Researcher: What surface does this minibinder cover on its target, a rhodanese domain-containing protein from an unclassified Sphingomonas?

The target sequence is MKRLLAPLLLAALGACTDSATGEGQGCDGPPKGWHRPAEGIGELMPIERVRVRGDGVVAWNGEPVSVAALADFLHRSASANPRPMILFSFDSGTACPAVRDARRVLRASPSCRAGLCGEGSGWRYYPGGEIVF

The starting binder is SIEEFIKEIEKLLEKLEELLKEIPKVDDYLKRTVKQAKKIFKYLKKEAKKTSDPKKLKEIAKELKKLIKFLKTIAKSLEQELKEEKEAEKKAQ

Predicted complex (target, then binder):
């Protein structure tokens, strides 16, 4: 057993993660199982919007909120009647850590755990239709 | 018929707007929900005018019918909320 160990050959791959803008499939893409705009909303249900602005500020239906307030709004929205779908988006040029942090909060929420979350812009009502939201 | 469904939705939306005005502390969620329903209605009306395909028209009629049920559910909730507020005000006098 006299073989010398080969030198460390791991290149830094995947570790050069996108510090890039978060449009489209940037920042590691949407969480698994989230709805996408081309699928359409699919059902007649209300929509609540979570948006990360280019400066990293999170907005709930257009109003800037803290992370704690976001979690509270997500929790309360899960008990709304009718219950909403949560649609996530972020501005072109948003830093990926802010996008990933917002996705983490969303994934932990009751609505996203129930499969009522989506990511993207330009939502159709049904597949093949025009953009409605 | 699609035209009958459209007219009924227009009446329901008008009723919902009136109910929203009569309830002083209406939940912002309900206001947003009505606003979003108006967007869906506008889209469905536009789609119905764009096609003569009977299969597509039948699908649009189904969605309009669902929208009627959705709006009626909201209206019943608002009517109950208004009734409770009026009864509370009457007893406070």
């Amino acid at each position: 057993m006299k073989r010398l160990l080969a030198p460390l050959l791991l290149a830094a791959l995947g570790a050069c993660t996108d510090s890039a803008t978060g449009e489209g499939q940037g920042c590691d893409g949407p969480p698994k199982g989230w709805h996408r705009p081309a699928e359409g909303i699919g059902e007649l249900m209300p929509i609540e919007r979570v948006r990360v602005r280019g400066d990293g500020v999170v907005a709930w239906n257009g109003e800037p909120v803290s992370v704690a307030a976001l979690a509270d709004f997500l929790h309360r929205s899960a008990s709304a009647n009718p219950r909403p779908m949560i649609l996530f988006s972020f501005d072109s040029g948003t830093a990926c850590p802010a996008v990933r942090d917002a996705r983490r909060v969303l994934r932990a929420s009751p609505s996203c755990r129930a499969g009522l979350c989506g990511e993207g812009s330009g939502w159709r009502y049904y597949p093949g239709g025009e953009i409605v939201f | 018929s699609i035209e009958e469904f459209i007219k009924e939705i227009e009446k329901l939306l008008e009723k919902l707007e009136e109910l929203l005005k009569e309830i002083p502390k209406v939940d912002d969620y309900l206001k947003r929900t009505v606003k979003q329903a108006k967007k869906i209605f506008k889209y469905l009306k536009k789609e119905a005018k764009k096609t003569s395909d009977p299969k597509k028209l039948k699908e649009i009629a189904k969605e309009l019918k669902k929208l009627i049920k959705f709006l009626k559910t909201i209206a019943k909730s608002l009517e109950q909320e208004l009734k409770e507020e009026k009864e509370a005000e009457k007893k406070a006098q």

Modeller: Its second and third helices lie across a patch of loops and strand. The target offers nonpolar side chains at Leu44, Pro46 and Pro82, aromatic rings at Tyr125, Tyr126 and Phe133, and negative charges at Glu48 and Glu130. All the structures and binding effects here come from calculation rather than experiment.

Researcher: Each mutant is compared with the template, the best design so far. What does Q36N do in the binder's second helix?

Modeller: Predicted affinity rises. Gln36 hydrogen-bonds to the backbone of target Ile47, whereas the shorter Asn36 rests against target Glu130 and Ile131. The binder shifts, bringing its Ile40 onto target Tyr126 and Ile131 and its Tyr43 onto Pro127. These nonpolar contacts may outweigh the loss of binder Arg32's salt bridge to Glu48. This mutant becomes the template.

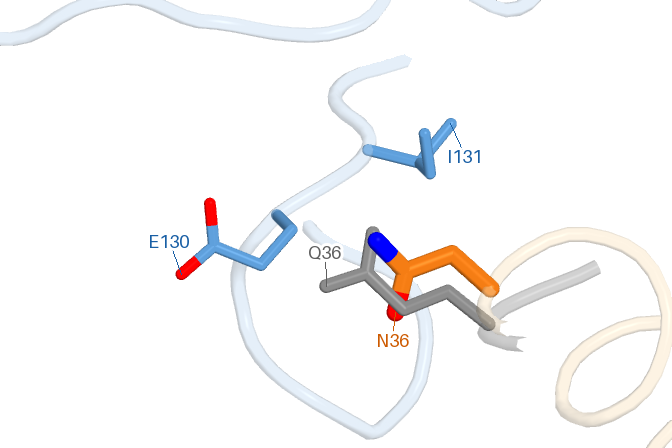
Q36N with target Glu130 and Ile131, showing the old side chain in gray, the new in orange and target residues in blue. These views use one predicted model apiece and draw its polar contacts as dashes; the discussion ignores those that don't recur across predictions.

Researcher: And L30Q, in the same helix?

Modeller: It is predicted to diminish binding. Leu30 only grazes target Asn81 and Pro82. Gln30 hydrogen-bonds to the Asn81 backbone, but binder Ser77 loses a hydrogen bond to that residue, so the new bond may be merely a trade.

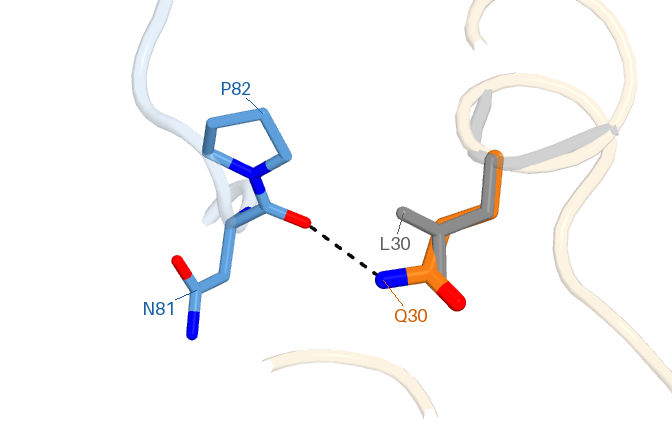
L30Q with target Asn81 and Pro82.

Researcher: What about E63F, in the third helix?

Modeller: That is computed to be unfavorable. Glu63 hydrogen-bonds to target Tyr126. Phenylalanine lies against Tyr126 and Phe133 but cannot make that bond, and the added ring contact apparently fails to compensate, even with Arg32's salt bridge restored.

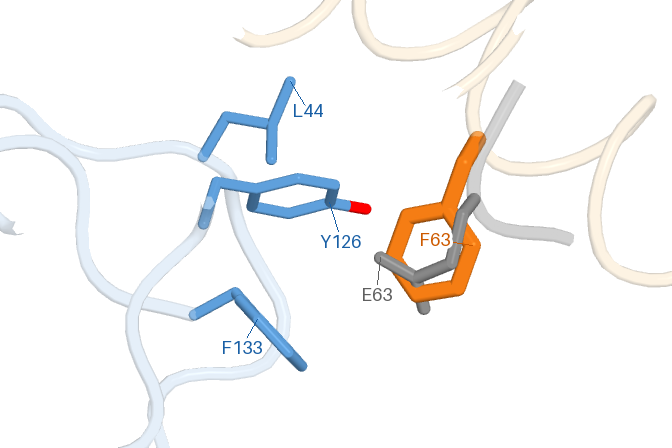
E63F with target Leu44, Tyr126 and Phe133.

Researcher: How does F70S fare, further along that helix?

Modeller: Predicted affinity falls sharply. Phe70 spans target Leu44, Pro46, Pro82 and Ile131, while serine reaches only Leu44. The binder shifts, and its Asn36 and Ile40 leave Ile131. The ring probably fills a hydrophobic hollow and steadies the whole arrangement.

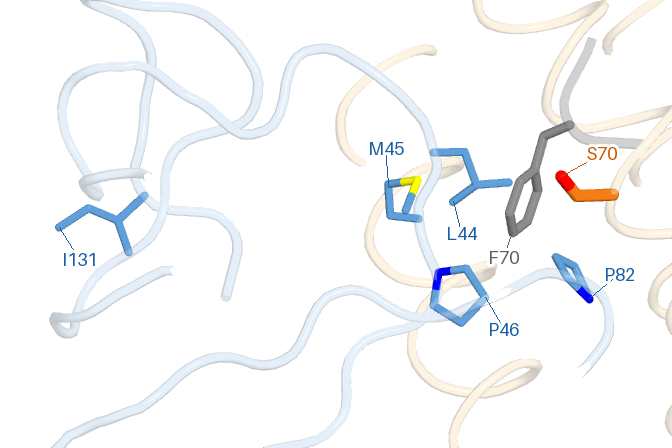
F70S with target Leu44, Met45, Pro46, Pro82 and Ile131.

Researcher: And F70T?

Modeller: It too is predicted to be strongly deleterious. Threonine just brushes target Leu44 and Pro82, and the binder again slips from its Ile131 contacts. An extra methyl group seems a poor replacement for a ring.

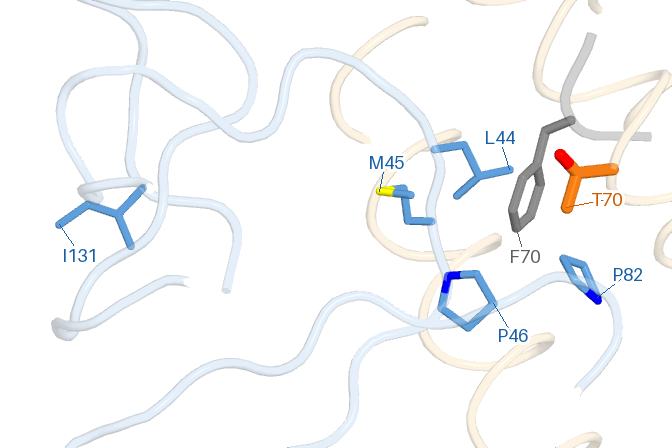
F70T with target Leu44, Met45, Pro46, Pro82 and Ile131.

Researcher: What happens with S77A, also in the third helix?

Modeller: The substitution is expected to hurt. Ser77 hydrogen-bonds to both the backbone and side chain of target Asn81. Alanine has no hydroxyl and hardly meets Asn81, which may account for the cost in this template.

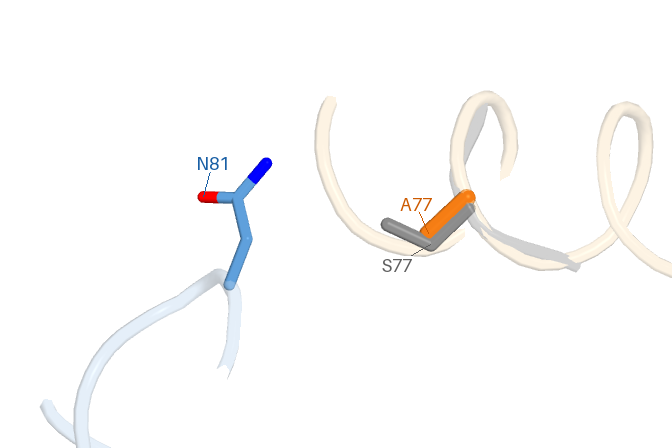
S77A with target Asn81.

Researcher: What about L44N, in the binder's second helix?

Modeller: It is predicted to diminish binding greatly. The binder's Leu44 rests against target Tyr126, and with asparagine there the complex cannot be modelled reliably. Leucine may also support the binder's own helices, which a short polar side chain would do poorly.

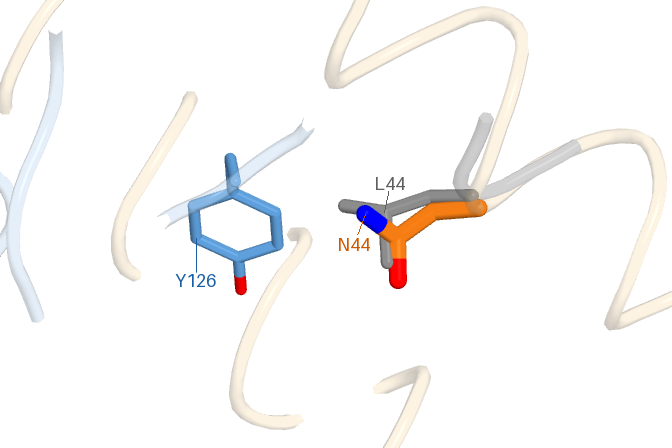
Binder L44N, laid onto the template's pose, with target Tyr126.

Researcher: And next door, Y43F?

Modeller: Predicted affinity falls. Tyr43 lies against target Tyr126 and Pro127. Phe43 instead meets Tyr125, Tyr126, Glu130 and Val132, and the shifted binder loses Ile40's contacts with Tyr126 and Ile131. The hydroxyl may favor the template's placement, though no hydrogen bond from it explains why.

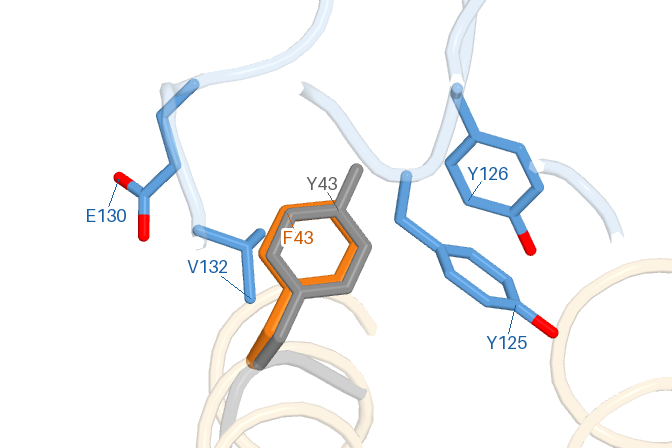
Y43F with target Tyr125, Tyr126, Glu130 and Val132.

Researcher: What does K65R do in the third helix?

Modeller: It is predicted to be neutral. Neither side chain makes lasting contact with the target, and the positive charge is preserved. The template keeps lysine.

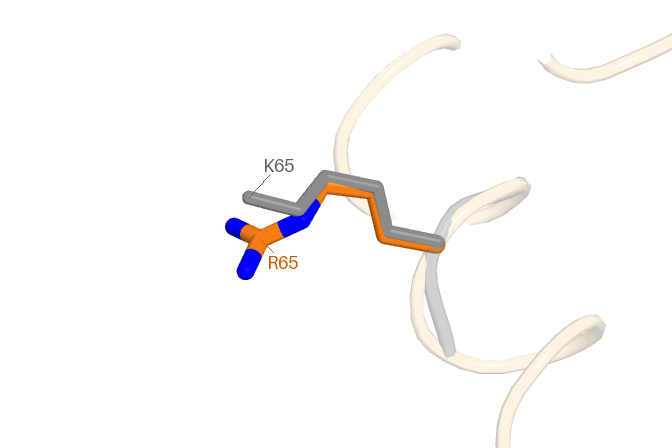
K65R, with no target residue close enough to draw.

Researcher: And its neighbor, K66M?

Modeller: This substitution is predicted to boost binding. Lys66 touches target Leu44, while methionine covers Gly42 and Glu43 as well. A flexible, uncharged chain can probably settle along this loop without the cost of partly burying a charge. The template now carries Q36N and K66M.

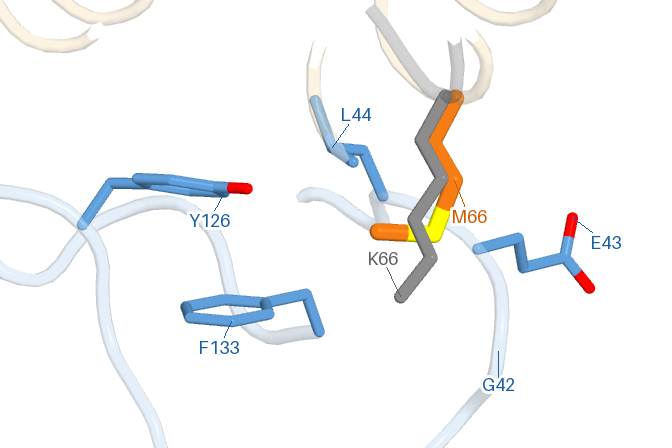
K66M with target Gly42, Glu43, Leu44, Tyr126 and Phe133.

Researcher: How does F70E do on that template?

Modeller: It is computed to be highly unfavorable, and no dependable placement of the binder emerges. A carboxylate would presumably be costly to bury where Phe70 sits, among the target's Leu44, Pro46, Pro82 and Ile131.

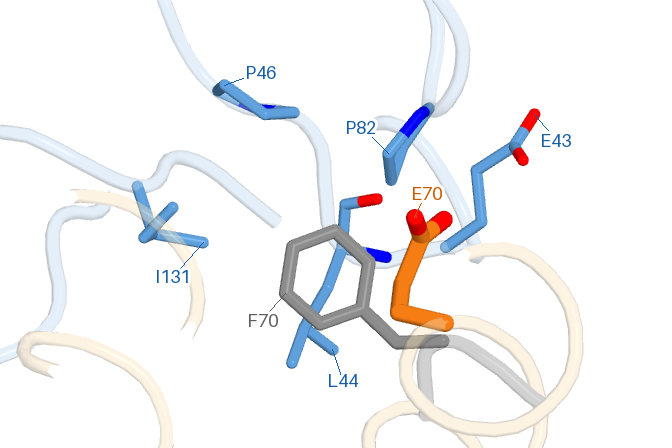
F70E, laid onto the template's pose, with target Glu43, Leu44, Pro46, Pro82 and Ile131.

Researcher: And F70L?

Modeller: Predicted affinity falls, though less steeply than with the polar replacements. Leucine keeps target Pro46 and Pro82 but loses Leu44 and Ile131. Hydrophobic character seems to meet part of the need, with the ring's reach supplying the rest.

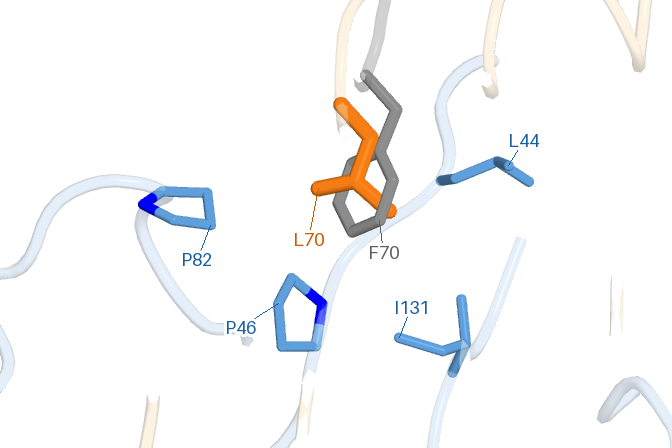
F70L with target Leu44, Pro46, Pro82 and Ile131.

Researcher: What about E59W, earlier in the third helix?

Modeller: It is expected to hurt badly. Glu59 has no persistent target contact, whereas tryptophan reaches target Tyr125 and Tyr126. The binder shifts, separating its Thr33 from Pro82, Asn36 from Ile131 and Ile40 from Tyr126. The bulky ring appears to gain its contacts at the expense of the existing fit.

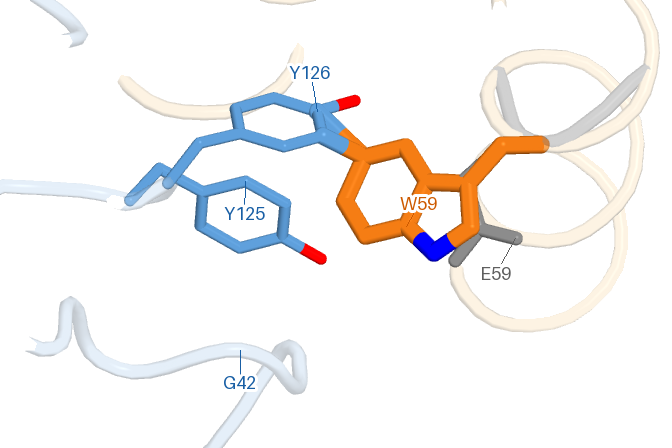
E59W with target Gly42, Tyr125 and Tyr126.

Researcher: What does L44Q do to the binder?

Modeller: Predicted affinity falls a long way. In this template, binder Leu44 only skims target Tyr126, and glutamine only skims Tyr125. Such faint contacts do not explain the drop, so a role within the binder remains plausible.

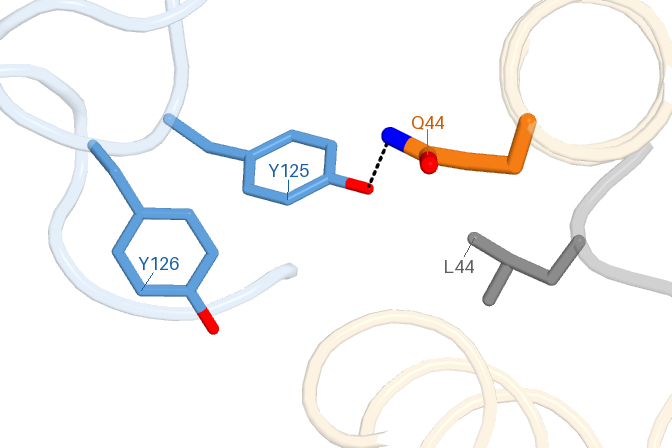
Binder L44Q with target Tyr125 and Tyr126.

Researcher: And L30F?

Modeller: It is predicted to be severely deleterious. Leu30 grazes target Asn81 and Pro82, and phenylalanine grazes just Asn81. Elsewhere, binder Thr33 loses Pro82, Ile40 loses target Leu44, and Met66 loses Gly42. Since glutamine is also unfavorable in the predictions, leucine's shape may help seat the helices.

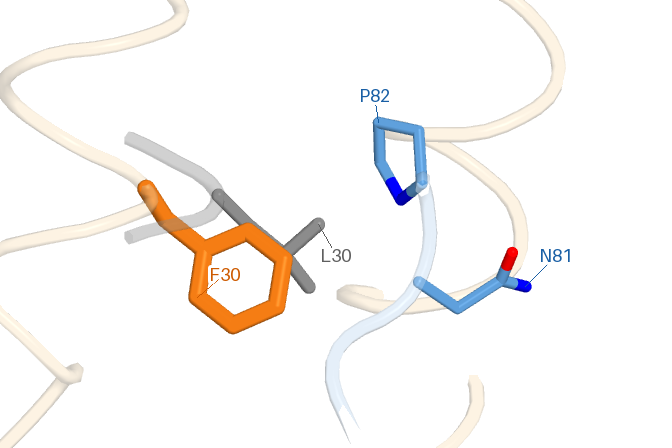
L30F with target Asn81 and Pro82.

Researcher: How about L44Y in the binder?

Modeller: That is computed to be very unfavorable. Leucine's light touch on target Tyr126 gives way to a complex whose arrangement is uncertain. With asparagine, glutamine and tyrosine all faring poorly, the position probably needs both leucine's size and its nonpolar character.

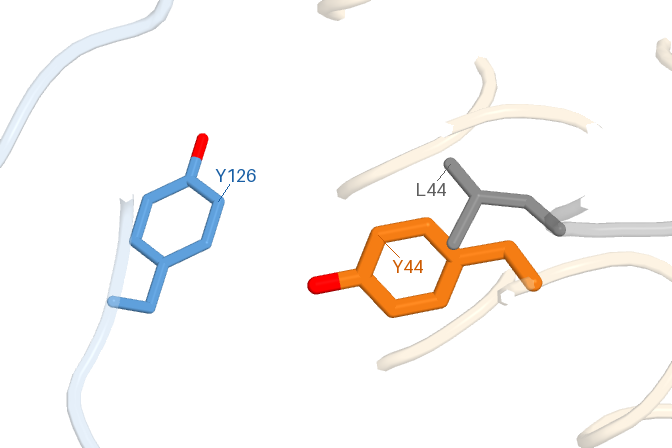
Binder L44Y, laid onto the template's pose, with target Tyr126.

Researcher: What does S77A do with Met66 present?

Modeller: Here it is predicted to be neutral. The hydrogen bonds to target Asn81 disappear again, but alanine now sits against that residue, perhaps offsetting the loss. Their value seems to depend on the template. Serine stays.

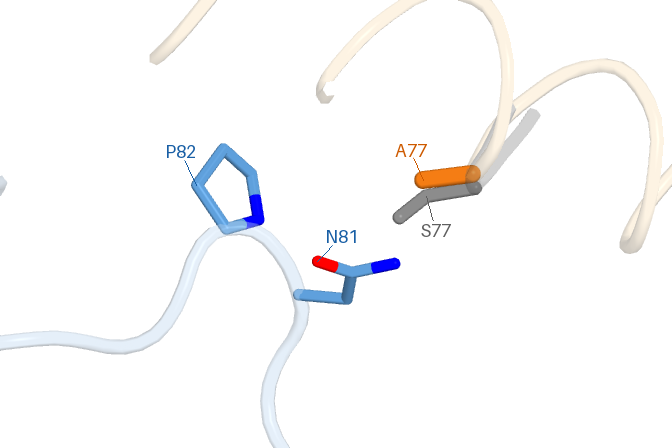
S77A with target Asn81 and Pro82.

Researcher: Which design is best overall?

Modeller: The one carrying Q36N and K66M. Its predicted affinity is far above that of the starting binder, and its interface is modelled with confidence.

Its sequence is SIEEFIKEIEKLLEKLEELLKEIPKVDDYLKRTVKNAKKIFKYLKKEAKKTSDPKKLKEIAKELKMLIKFLKTIAKSLEQELKEEKEAEKKAQ

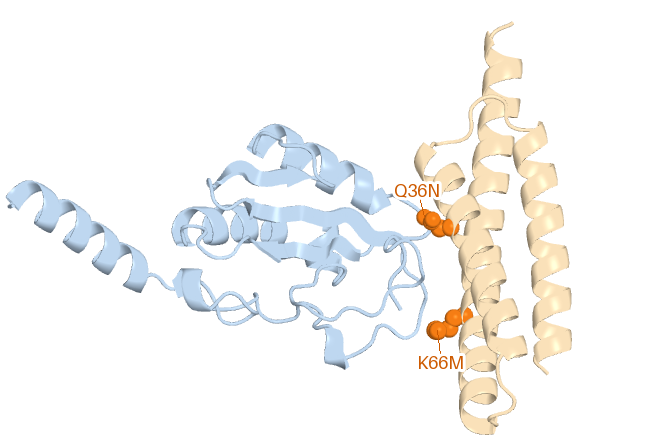
The final complex, with the target in pale blue, the binder in pale orange and the substituted side chains as orange spheres.

Researcher: So what does this target want from a binder?

Modeller: The predictions favor a large nonpolar ring at binder position 70, covering target Leu44, Pro46, Pro82 and Ile131. Around it they prefer the short Asn36 against Ile131 and the uncharged Met66 along the loop from Gly42 to Leu44. At target Tyr126, they favor the binder's Tyr43 and the hydrogen-bonding Glu63 over phenylalanine at either position.

Binder Tyr29, Ile40 and Leu67 add nonpolar contact, and Arg32 pairs with target Glu48 in the final model, though these positions are untested. Ser77 suits target Asn81, but alanine is tolerated alongside Met66.

The predictions argue against small or charged residues at binder position 70, tryptophan at 59, and replacing the binder's Leu30 or Leu44 with amides or aromatic rings, however little those leucines touch the target. A new contact is not expected to help if it unseats the ones already there.